Antibody substitutions against the propanediol dehydratase small subunit

Target, the bacterial propanediol dehydratase small subunit: MRISRETLEYQAQIAEQMQRHAIARNLRRAGELIAIPDSRILEIYNALRPYRSSTEELLAIADELEYQYQATINAAFIRESAEVYRQRDKLRKKEA

Starting Fv (heavy chain HC and light chain LC, each numbered sequentially; residues with neither prefix are the target's): VH: EVQLVESGGGLVQPGGSLRLSCAASGYTSSYYRMNWVRQAPGKGLEWMGWINIDNGNTIYADSVKGRFTFSLDTSKSTAYLQMNSLRAEDTAVYYCARSDFTGTLDYWGQGTLVTVSS VL: DIQMTQSPSSLSASVGDRVTITCKASQNVDYLLAWYQQKPGKAPKALIYSASKLQSGVPYRFSGSGSGTDFTLTISSLQPEDFATYYCQQLYSLLKTFGQGTKVEIK

Backbone model:
Amino acid sequence: MRISRETLEYQAQIAEQMQRHAIARNLRRAGELIAIPDSRILEIYNALRPYRSSTEELLAIADELEYQYQATINAAFIRESAEVYRQRDKLRKKEA
Amino acid sequence: EVQLVESGGGLVQPGGSLRLSCAASGYTSSYYRMNWVRQAPGKGLEWMGWINIDNGNTIYADSVKGRFTFSLDTSKSTAYLQMNSLRAEDTAVYYCARSDFTGTLDYWGQGTLVTVSS
Amino acid sequence: DIQMTQSPSSLSASVGDRVTITCKASQNVDYLLAWYQQKPGKAPKALIYSASKLQSGVPYRFSGSGSGTDFTLTISSLQPEDFATYYCQQLYSLLKTFGQGTKVEIK
């Protein structure tokens, strides 16, 4: 039987009731990715490597995750990564 | 520095229309959305929705969907709130507020009062 | 929609008191929660982002904690300028709902 997003959400609720909050968050984060094609997931992971993407590119990925896939936890992670990379000068350099 | 200034509030009869403006100034933003938030007299904050500054996409709260429209004039750095079919319960102070990368409303205008009354 | 419920609706406290305000979400909002302060006649001001991180310029006596559905704003030693109404806002769903507010009055 295939794991669904709904099943992972039920497991996350059980984990929260057992005070296992980090596990619950991980289950919800994983559930967000189920509907995303594997090739797109790999593209996103590559885009998240330091020096690979501009701020605009990362924010567009975050918007795609939030709007198209309701992948809110993953989208928030990408937005935070974009801001951290901007602050630490780890974005793709633009040609001068 | 980011500054937001609302204008266009006033008295309007039920069933009427009104357009609010939110003039933005300042240069520092890598990502944000312009939000509209209202507050009826003596009441709490009600989020009304946002418009994405970069692409014009909008999200509306259910309470205003279909009656209110957000728009942009990027040449004037101004967001607009068009309000139609106004009702007495729309009486409120209307704020525009900018989201940062976390979605937090980090800059707010001073608000403009809209009164809907016969 | 995700409903945000604040407790208490109002409270009175003395200068120097520790004040705790809670915010409960009807469903999981992860850590995507902000806290705001609003003084009478003024626009709100952001205090806390991402549940626990202080906005720039906010005094260290303010702190936030929690994740998931249960969140707390704490003022460790209440000052006269902290007399205000406080709101939480969830930023998890597409509809970014506020709590109903908590009014803090100084005795």
């Amino acid at each position: 039987m295939r794991i669904s997003r709904e099943t992972l959400e039920y497991q996350a609720q059980i984990a929260e009731q057992m005070q296992r909050h980090a596990i619950a968050r991980n289950l919800r984060r994983a559930g967000e990715l189920i509907a995303i094609p594997d090739s797109r997931i790999l593209e996103i992971y590559n885009a998240l490597r330091p020096y690979r993407s501009s701020t605009e590119e990362l924010l567009a990925i975050a918007d795609e995750l939030e709007y198209q896939y309701q992948a809110t936890i993953n989208a928030a992670f990408i937005r935070e990564s974009a801001e951290v990379y901007r602050q630490r000068d780890k974005l793709r350099k633009k040609e001068a | 520095e980011v500054q937001l200034v609302e204008s266009g509030g006033g008295l309007v009869q039920p069933g009427g229309s009104l357009r609010l403006s939110c003039a933005a100034s300042g240069y520092t933003s890598s990502y944000y959305r312009m939000n509209w938030v209202r507050q009826a007299p003596g009441k709490g904050l009600e989020w009304m929705g946002w418009i994405n500054i970069d692409n014009g996409n909008t999200i509306y709260a259910d309470s205003v969907k279909g009656r209110f429209t957000f728009s942009l004039d990027t040449s004037k750095s101004t967001a607009y709130l068009q309000m139609n079919s106004l009702r007495a319960e729309d009486t409120a102070v209307y704020y525009c507020a900018r989201s940062d990368f976390t979605g937090t409303l980090d800059y707010w205008g001073q608000g403009t009062l809209v009164t809907v009354s016969s | 929609d995700i409903q945000m419920t604040q407790s208490p609706s109002s409270l009175s406290a003395s200068v120097g008191d520790r004040v705790t305000i809670t915010c409960k979400a009807s469903q999981n909002v992860d850590y995507l929660l902000a806290w705001y302060q609003q003084k009478p006649g003024k626009a709100p001001k952001a205090l806390i982002y991402s549940a626990s991180k202080l906005q720039s310029g906010v005094p260290y006596r303010f702190s936030g904690s929690g994740s998931g559905t249960d969140f707390t704003l704490t003022i460790s030693s209440l000052q006269p300028e902290d007399f205000a109404t406080y709101y939480c806002q969830q930023l998890y769903s597409l509809l970014k709902t506020f709590g109903q507010g908590t009014k803090v009055e100084i005795k």

All structures and outcomes here are computed predictions, not measurements.

1. Do HC T102Y, LC D30V and LC L94R make this binder stickier? HC T102 has no stable partner, LC D30 salt-bridges R25 and touches I73, and LC L94 lies against E66 and Y67. Prediction: No, far less sticky. No reliable pose emerges, so contacts cannot explain the loss. The starting design remains the template, the best so far, on which the next step builds.

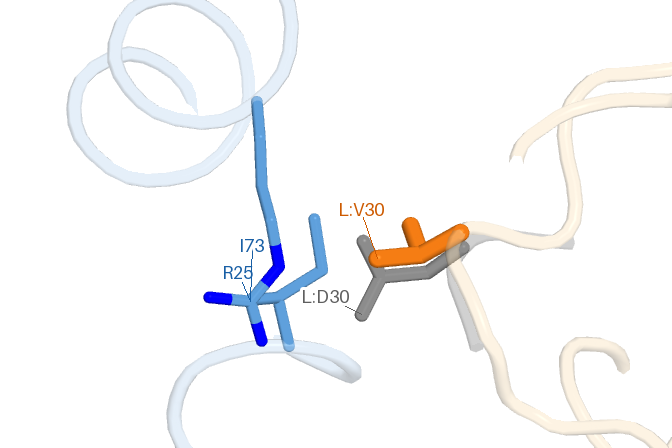
LC D30V is overlaid on the earlier pose near R25 and I73, with the old side chain gray, the new one orange and target residues blue. Dashes in these pictures mark polar contacts in a single prediction; the text goes by what most predictions agree on, which may be fewer bonds.

2. Do HC F101Q, LC K53I and LC K96H leave binding unchanged? HC F101 rests on R79, E80 and E83, LC K53 grazes E80, and LC K96 salt-bridges E66. Prediction: No, binding goes down. In a different pose, HC Q101 meets A76 and the other two lack partners. Losing aromatic packing and a charge pair probably contributes.

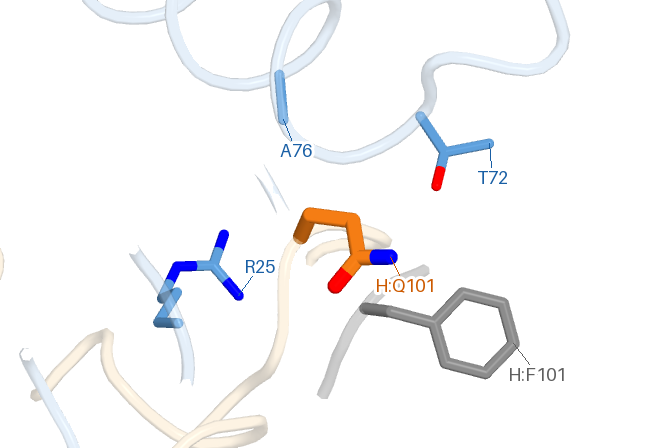
HC F101Q is shown with R25, T72 and A76, the old binder overlaid on the new pose.

3. If the template acquires HC D54N, LC S52D and LC L95K, all at positions without lasting target contact, which way does binding move? Prediction: Upward, most likely. Only HC N54 reaches the target, brushing E56. HC Y32 takes over packing against L59 from HC Y31 and hydrogen-bonds to D63 and R79. Removing a negative charge near E56 may help, though that effect is not isolated. All three substitutions enter the template.

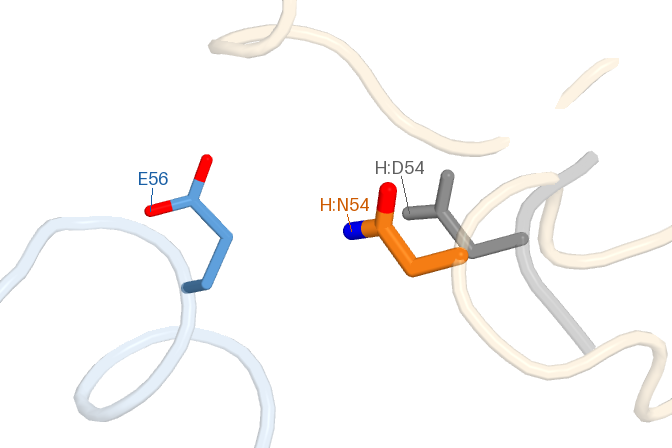
HC D54N is shown with E56.

4. Is the variant with HC N57K, LC D30V and LC Y31F going to bind worse? HC N57 has no regular contact, LC D30 pairs with R25 and touches I73, and LC Y31 packs and hydrogen-bonds with R25. Prediction: No, far better. The pose shifts: HC K57 lies against Y67, LC V30 against R28, and LC F31 against R25 and I73. LC N28 gains a hydrogen bond to E9, and LC D52 now salt-bridges R25. The less polar loop plausibly suits I73 and the arginines' hydrocarbon stems. All three substitutions are carried forward.

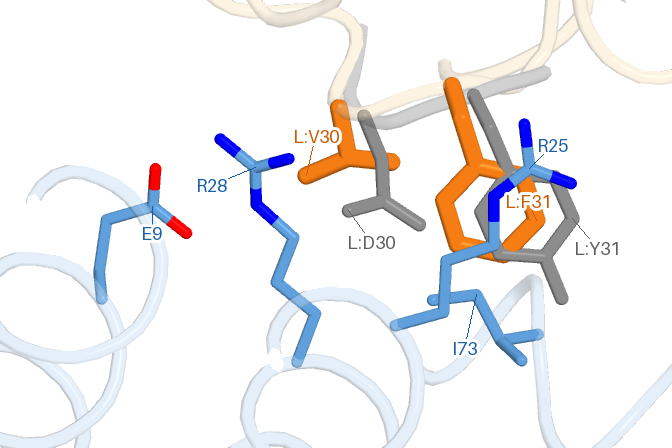
LC D30V and LC Y31F are shown with E9, R25, R28 and I73, the old binder overlaid on the new pose.

5. Would a variant with HC S29D, HC N55D and HC I59W lose grip? HC S29 skims E83, HC N55 skims D63, and HC I59 has no firm contact. Prediction: Yes, its grip loosens greatly. HC W59 finds no partner, while the new aspartates sit near E83 and D63, suggesting charge repulsion. The template stands.

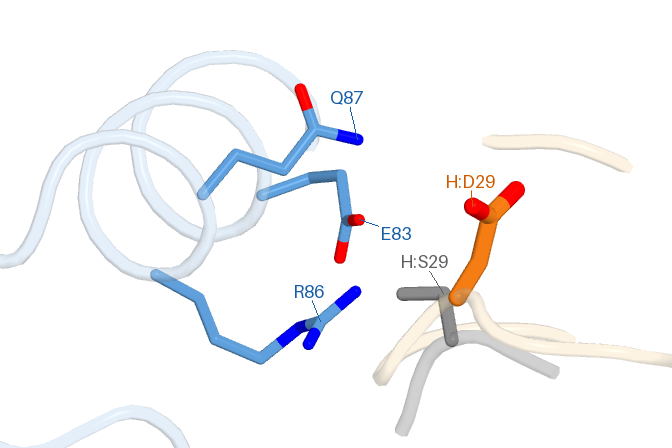
HC S29D is shown with E83, R86 and Q87.

6. Do HC Y31P, LC S50G and LC D52A make the binder stickier? HC Y31 covers L59 and R79, while R25 has a backbone hydrogen bond with LC S50 and a salt bridge with LC D52. Prediction: No, much less sticky. All three positions lose their contacts, and new ones from HC Y32 to D63 and R79 apparently cannot compensate.

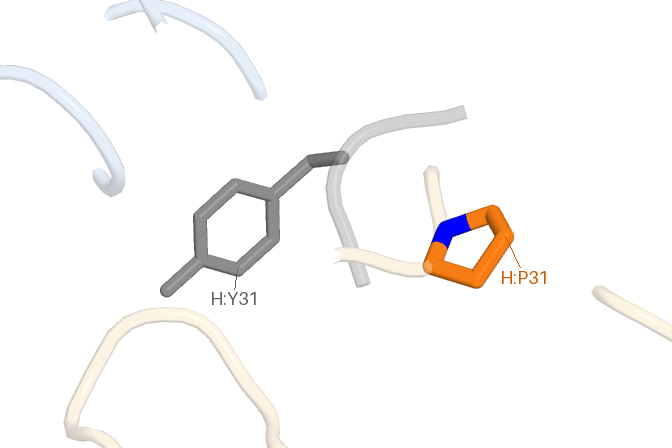
HC Y31P is shown with the old binder overlaid on the new pose.

7. Do HC Y31W, LC V30E and LC L32M leave binding unchanged? HC Y31 touches L59 and R79, LC V30 touches R28, and LC L32 spans T72 and I73. Prediction: No, binding goes down. HC W31 keeps both partners, but LC M32 loses I73. LC E30 meets R28 and I73 and salt-bridges R5, yet repulsion from nearby E9 and E32 may outweigh that.

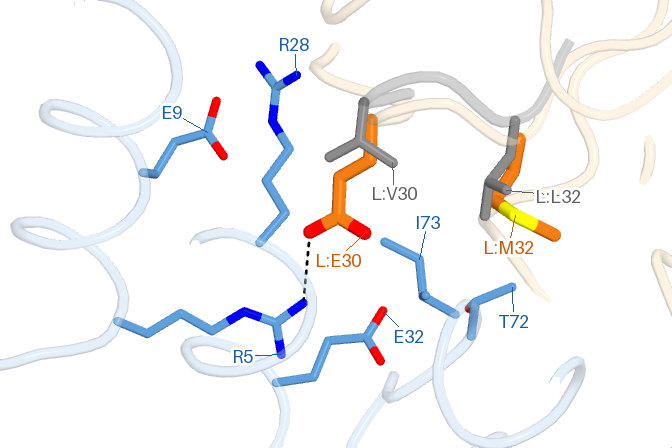
LC V30E and LC L32M are shown with R5, E9, R28, E32, T72 and I73.

8. If the template acquires HC K57V, LC Y92K and LC L94R, where does binding go? HC K57 touches Y67, LC Y92 engages R5, Q70 and T72, and LC L94 rests on E66 and Y67. Prediction: Sharply downward, most likely. There is no dependable pose to interpret. LC L94R also features in step 1, which makes it a suspect without proving it responsible.

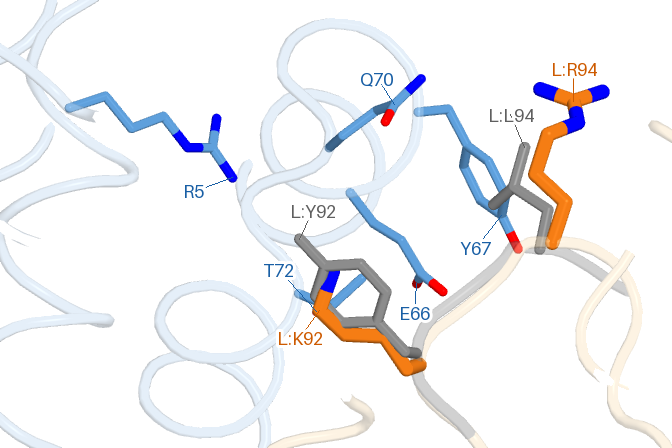
LC Y92K and LC L94R are shown with R5, E66, Y67, Q70 and T72.

9. Is the variant with LC V30D, LC F31Y and LC D52S going to bind worse? LC V30 contacts R28, LC F31 covers R25 and I73, and LC D52 pairs with R25. Prediction: Yes, far worse. With these starting residues restored, the pose shifts. LC D30 regains its salt bridge to R25, LC Y31 touches only R25, and LC S52 is unengaged. HC K57 is still present, so it seems insufficient by itself to explain step 4.

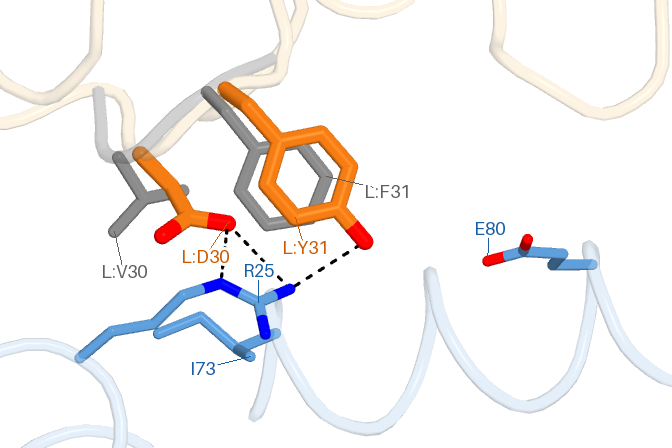
LC V30D and LC F31Y are shown with R25, I73 and E80, the old binder overlaid on the new pose.

10. Would a variant with HC S30R, LC N28Q and LC S50G lose grip? HC S30 grazes T55, L59 and R86, LC N28 hydrogen-bonds to E9, and LC S50 has its backbone bond with R25. Prediction: Yes, its grip loosens greatly. HC R30 reaches E83 and LC Q28 leans on R28, but both hydrogen bonds vanish, as do the contacts of framework residue LC S67 with E16 and R28. These light-chain losses are a plausible cause.

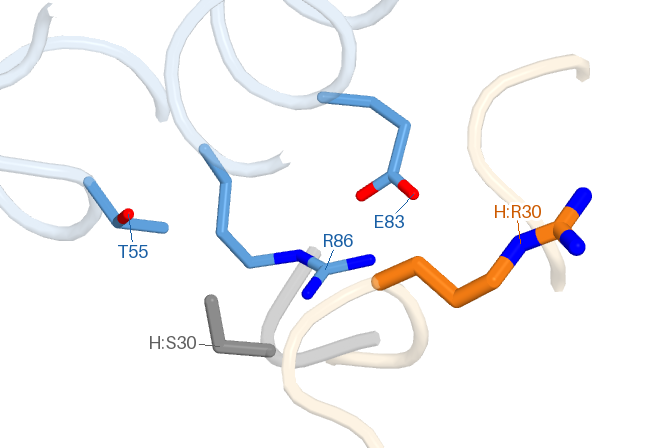
HC S30R is shown with T55, E83 and R86.

11. Do HC R33M, LC N28W and LC F31Y make the binder stickier? HC R33 salt-bridges E66 near the like-charged R79, LC N28 bonds to E9, and LC F31 covers R25 and I73. Prediction: No, far less sticky. The pose is too uncertain to reveal why, though methionine cannot keep the salt bridge and tryptophan may crowd an asparagine's site.

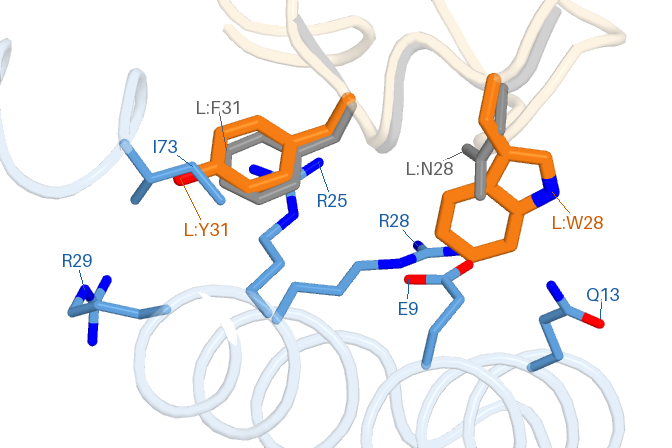
LC N28W and LC F31Y are overlaid on the earlier pose near E9, Q13, R25, R28, R29 and I73.

12. Do HC S30L, HC R33Y and HC K57N leave binding unchanged? HC S30 skims T55, L59 and R86, HC R33 pairs with E66, and HC K57 lies along Y67. Prediction: No, binding drops steeply. HC L30 meets R86, and HC Y33 hydrogen-bonds to D63 and R79. However, the salt bridge is gone, HC N57 only brushes Y67, and HC W50 loses its packing there. The weakened hold around E66 and Y67 probably outweighs the gains.

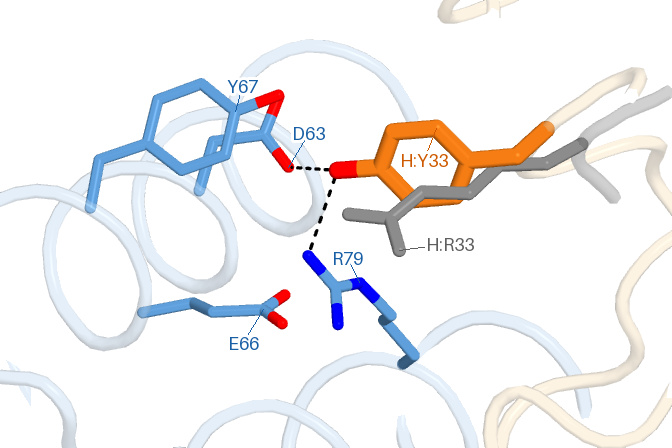
HC R33Y is shown with D63, E66, Y67 and R79.

13. If the template acquires HC S30Y, HC Y31I and LC F31D, which way does binding move? HC S30 lightly touches T55, L59 and R86, HC Y31 covers L59 and R79, and LC F31 covers R25 and I73. Prediction: Far downward, most likely. HC Y30 hydrogen-bonds to R86, but HC I31 disengages. LC D31 salt-bridges R25 and gives up I73, while LC S50 and LC D52 lose R25. The new bonds seem a poor trade for this network and two packed rings.

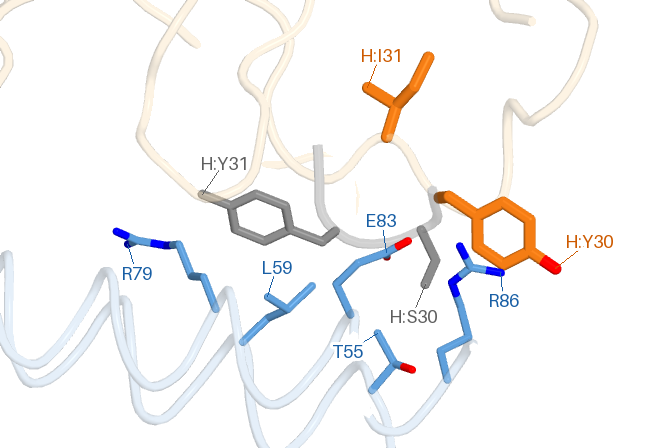
HC S30Y and HC Y31I are shown with T55, L59, R79, E83 and R86.

14. Is the variant with HC Y31F, LC N28D and LC Y92R going to bind worse? HC Y31 sits on L59 and R79, LC N28 bonds to E9, and LC Y92 touches Q70 and hydrogen-bonds with R5 and T72. Prediction: Yes, much worse. HC F31 preserves the packing, but LC D28 lies near E9 and LC R92 near R5. These like-charge pairs are the likelier cause.

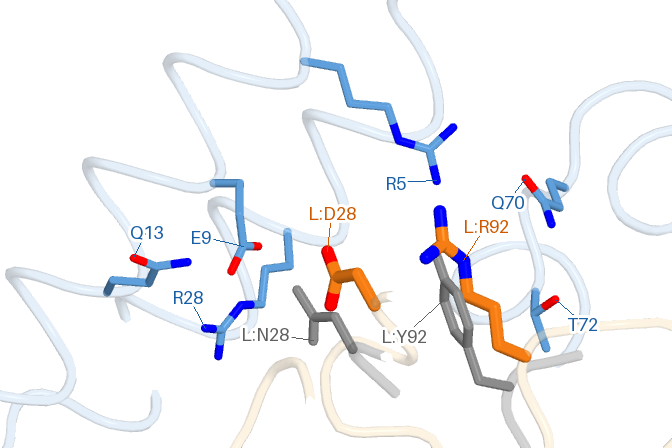
LC Y92R and LC N28D are shown with R5, E9, Q13, R28, Q70 and T72.

15. Would a variant with HC R33Y, LC V30Q and LC S50Q lose grip? The current residues contact E66, R28 and R25, respectively. Prediction: Yes, its grip loosens. Both glutamines preserve the old contacts, and HC Y33 hydrogen-bonds to D63, Y67 and R79. As in step 12, a salt bridge to E66 and the packing of HC W50 against Y67 disappear, which may explain the decline.

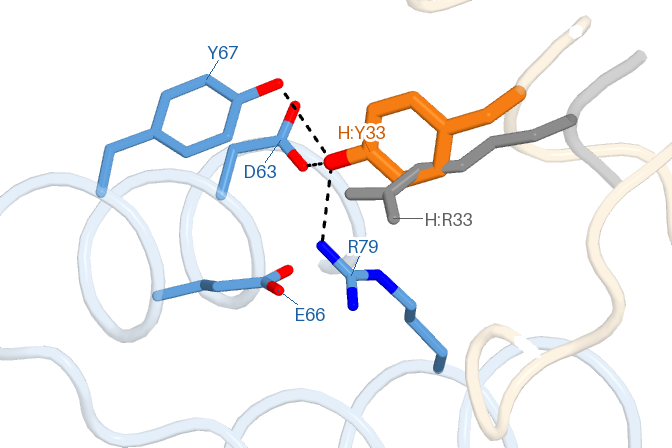
HC R33Y is shown with D63, E66, Y67 and R79.

16. Do LC L32M, LC Y92D and LC S93Y make the binder stickier? LC L32 spans T72 and I73, LC Y92 engages R5, Q70 and T72, and LC S93 grazes Q70. Prediction: No, about equally sticky. LC D92 hydrogen-bonds to Q70 and T72, and LC Y93 settles against Q70. These gains may offset the lost contacts with I73 and R5 and the nearness of LC D92 to E32. The template is retained.

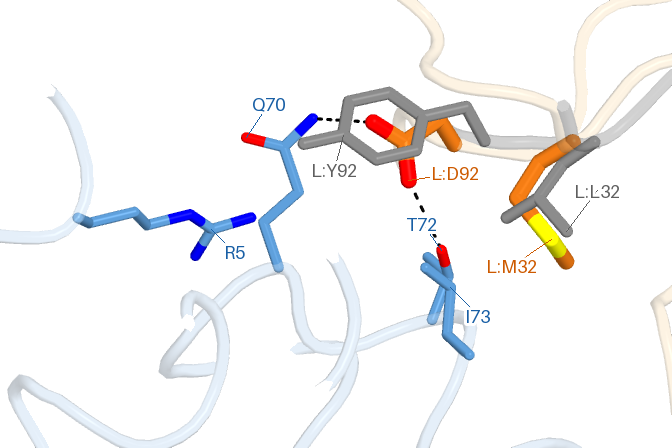
LC Y92D and LC L32M are shown with R5, Q70, T72 and I73.

The best design comes from step 4 and carries HC D54N, HC N57K, LC D30V, LC Y31F, LC S52D and LC L95K. Its interface is confidently modelled, and it is predicted to bind far better than the start.

Final sequence: VH: EVQLVESGGGLVQPGGSLRLSCAASGYTSSYYRMNWVRQAPGKGLEWMGWININNGKTIYADSVKGRFTFSLDTSKSTAYLQMNSLRAEDTAVYYCARSDFTGTLDYWGQGTLVTVSS VL: DIQMTQSPSSLSASVGDRVTITCKASQNVVFLLAWYQQKPGKAPKALIYSADKLQSGVPYRFSGSGSGTDFTLTISSLQPEDFATYYCQQLYSLKKTFGQGTKVEIK

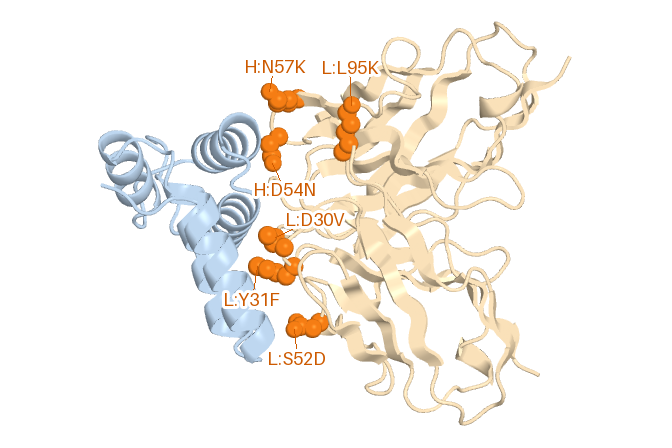
The final complex shows the target in pale blue and the binder in pale orange, with side chains that differ from the start as orange spheres.

What does this target want from a binder? Substitutions come in groups, so individual preferences are inferred. The predictions favor nonpolar LC V30, LC F31 and LC L32 against R25, R28, T72 and I73, with polar partners around them: LC N28 for E9, and LC S50 and LC D52 for R25. They also favor aromatic HC Y31 and HC F101 around R79, positive HC R33 and LC K96 beside E66, and packing against Y67 from HC W50, HC K57 and LC L94. Near Q70, LC Y92 can give way to aspartate, at least alongside LC L32M and LC S93Y.

The predictions disfavor acidic side chains near E9, D63 or E83, basic ones at LC 92 or LC 94, glycine at LC 50, and loss of the ring at either chain's position 31. A new salt bridge or hydrogen bond is no guarantee of a predicted gain when it displaces established contacts.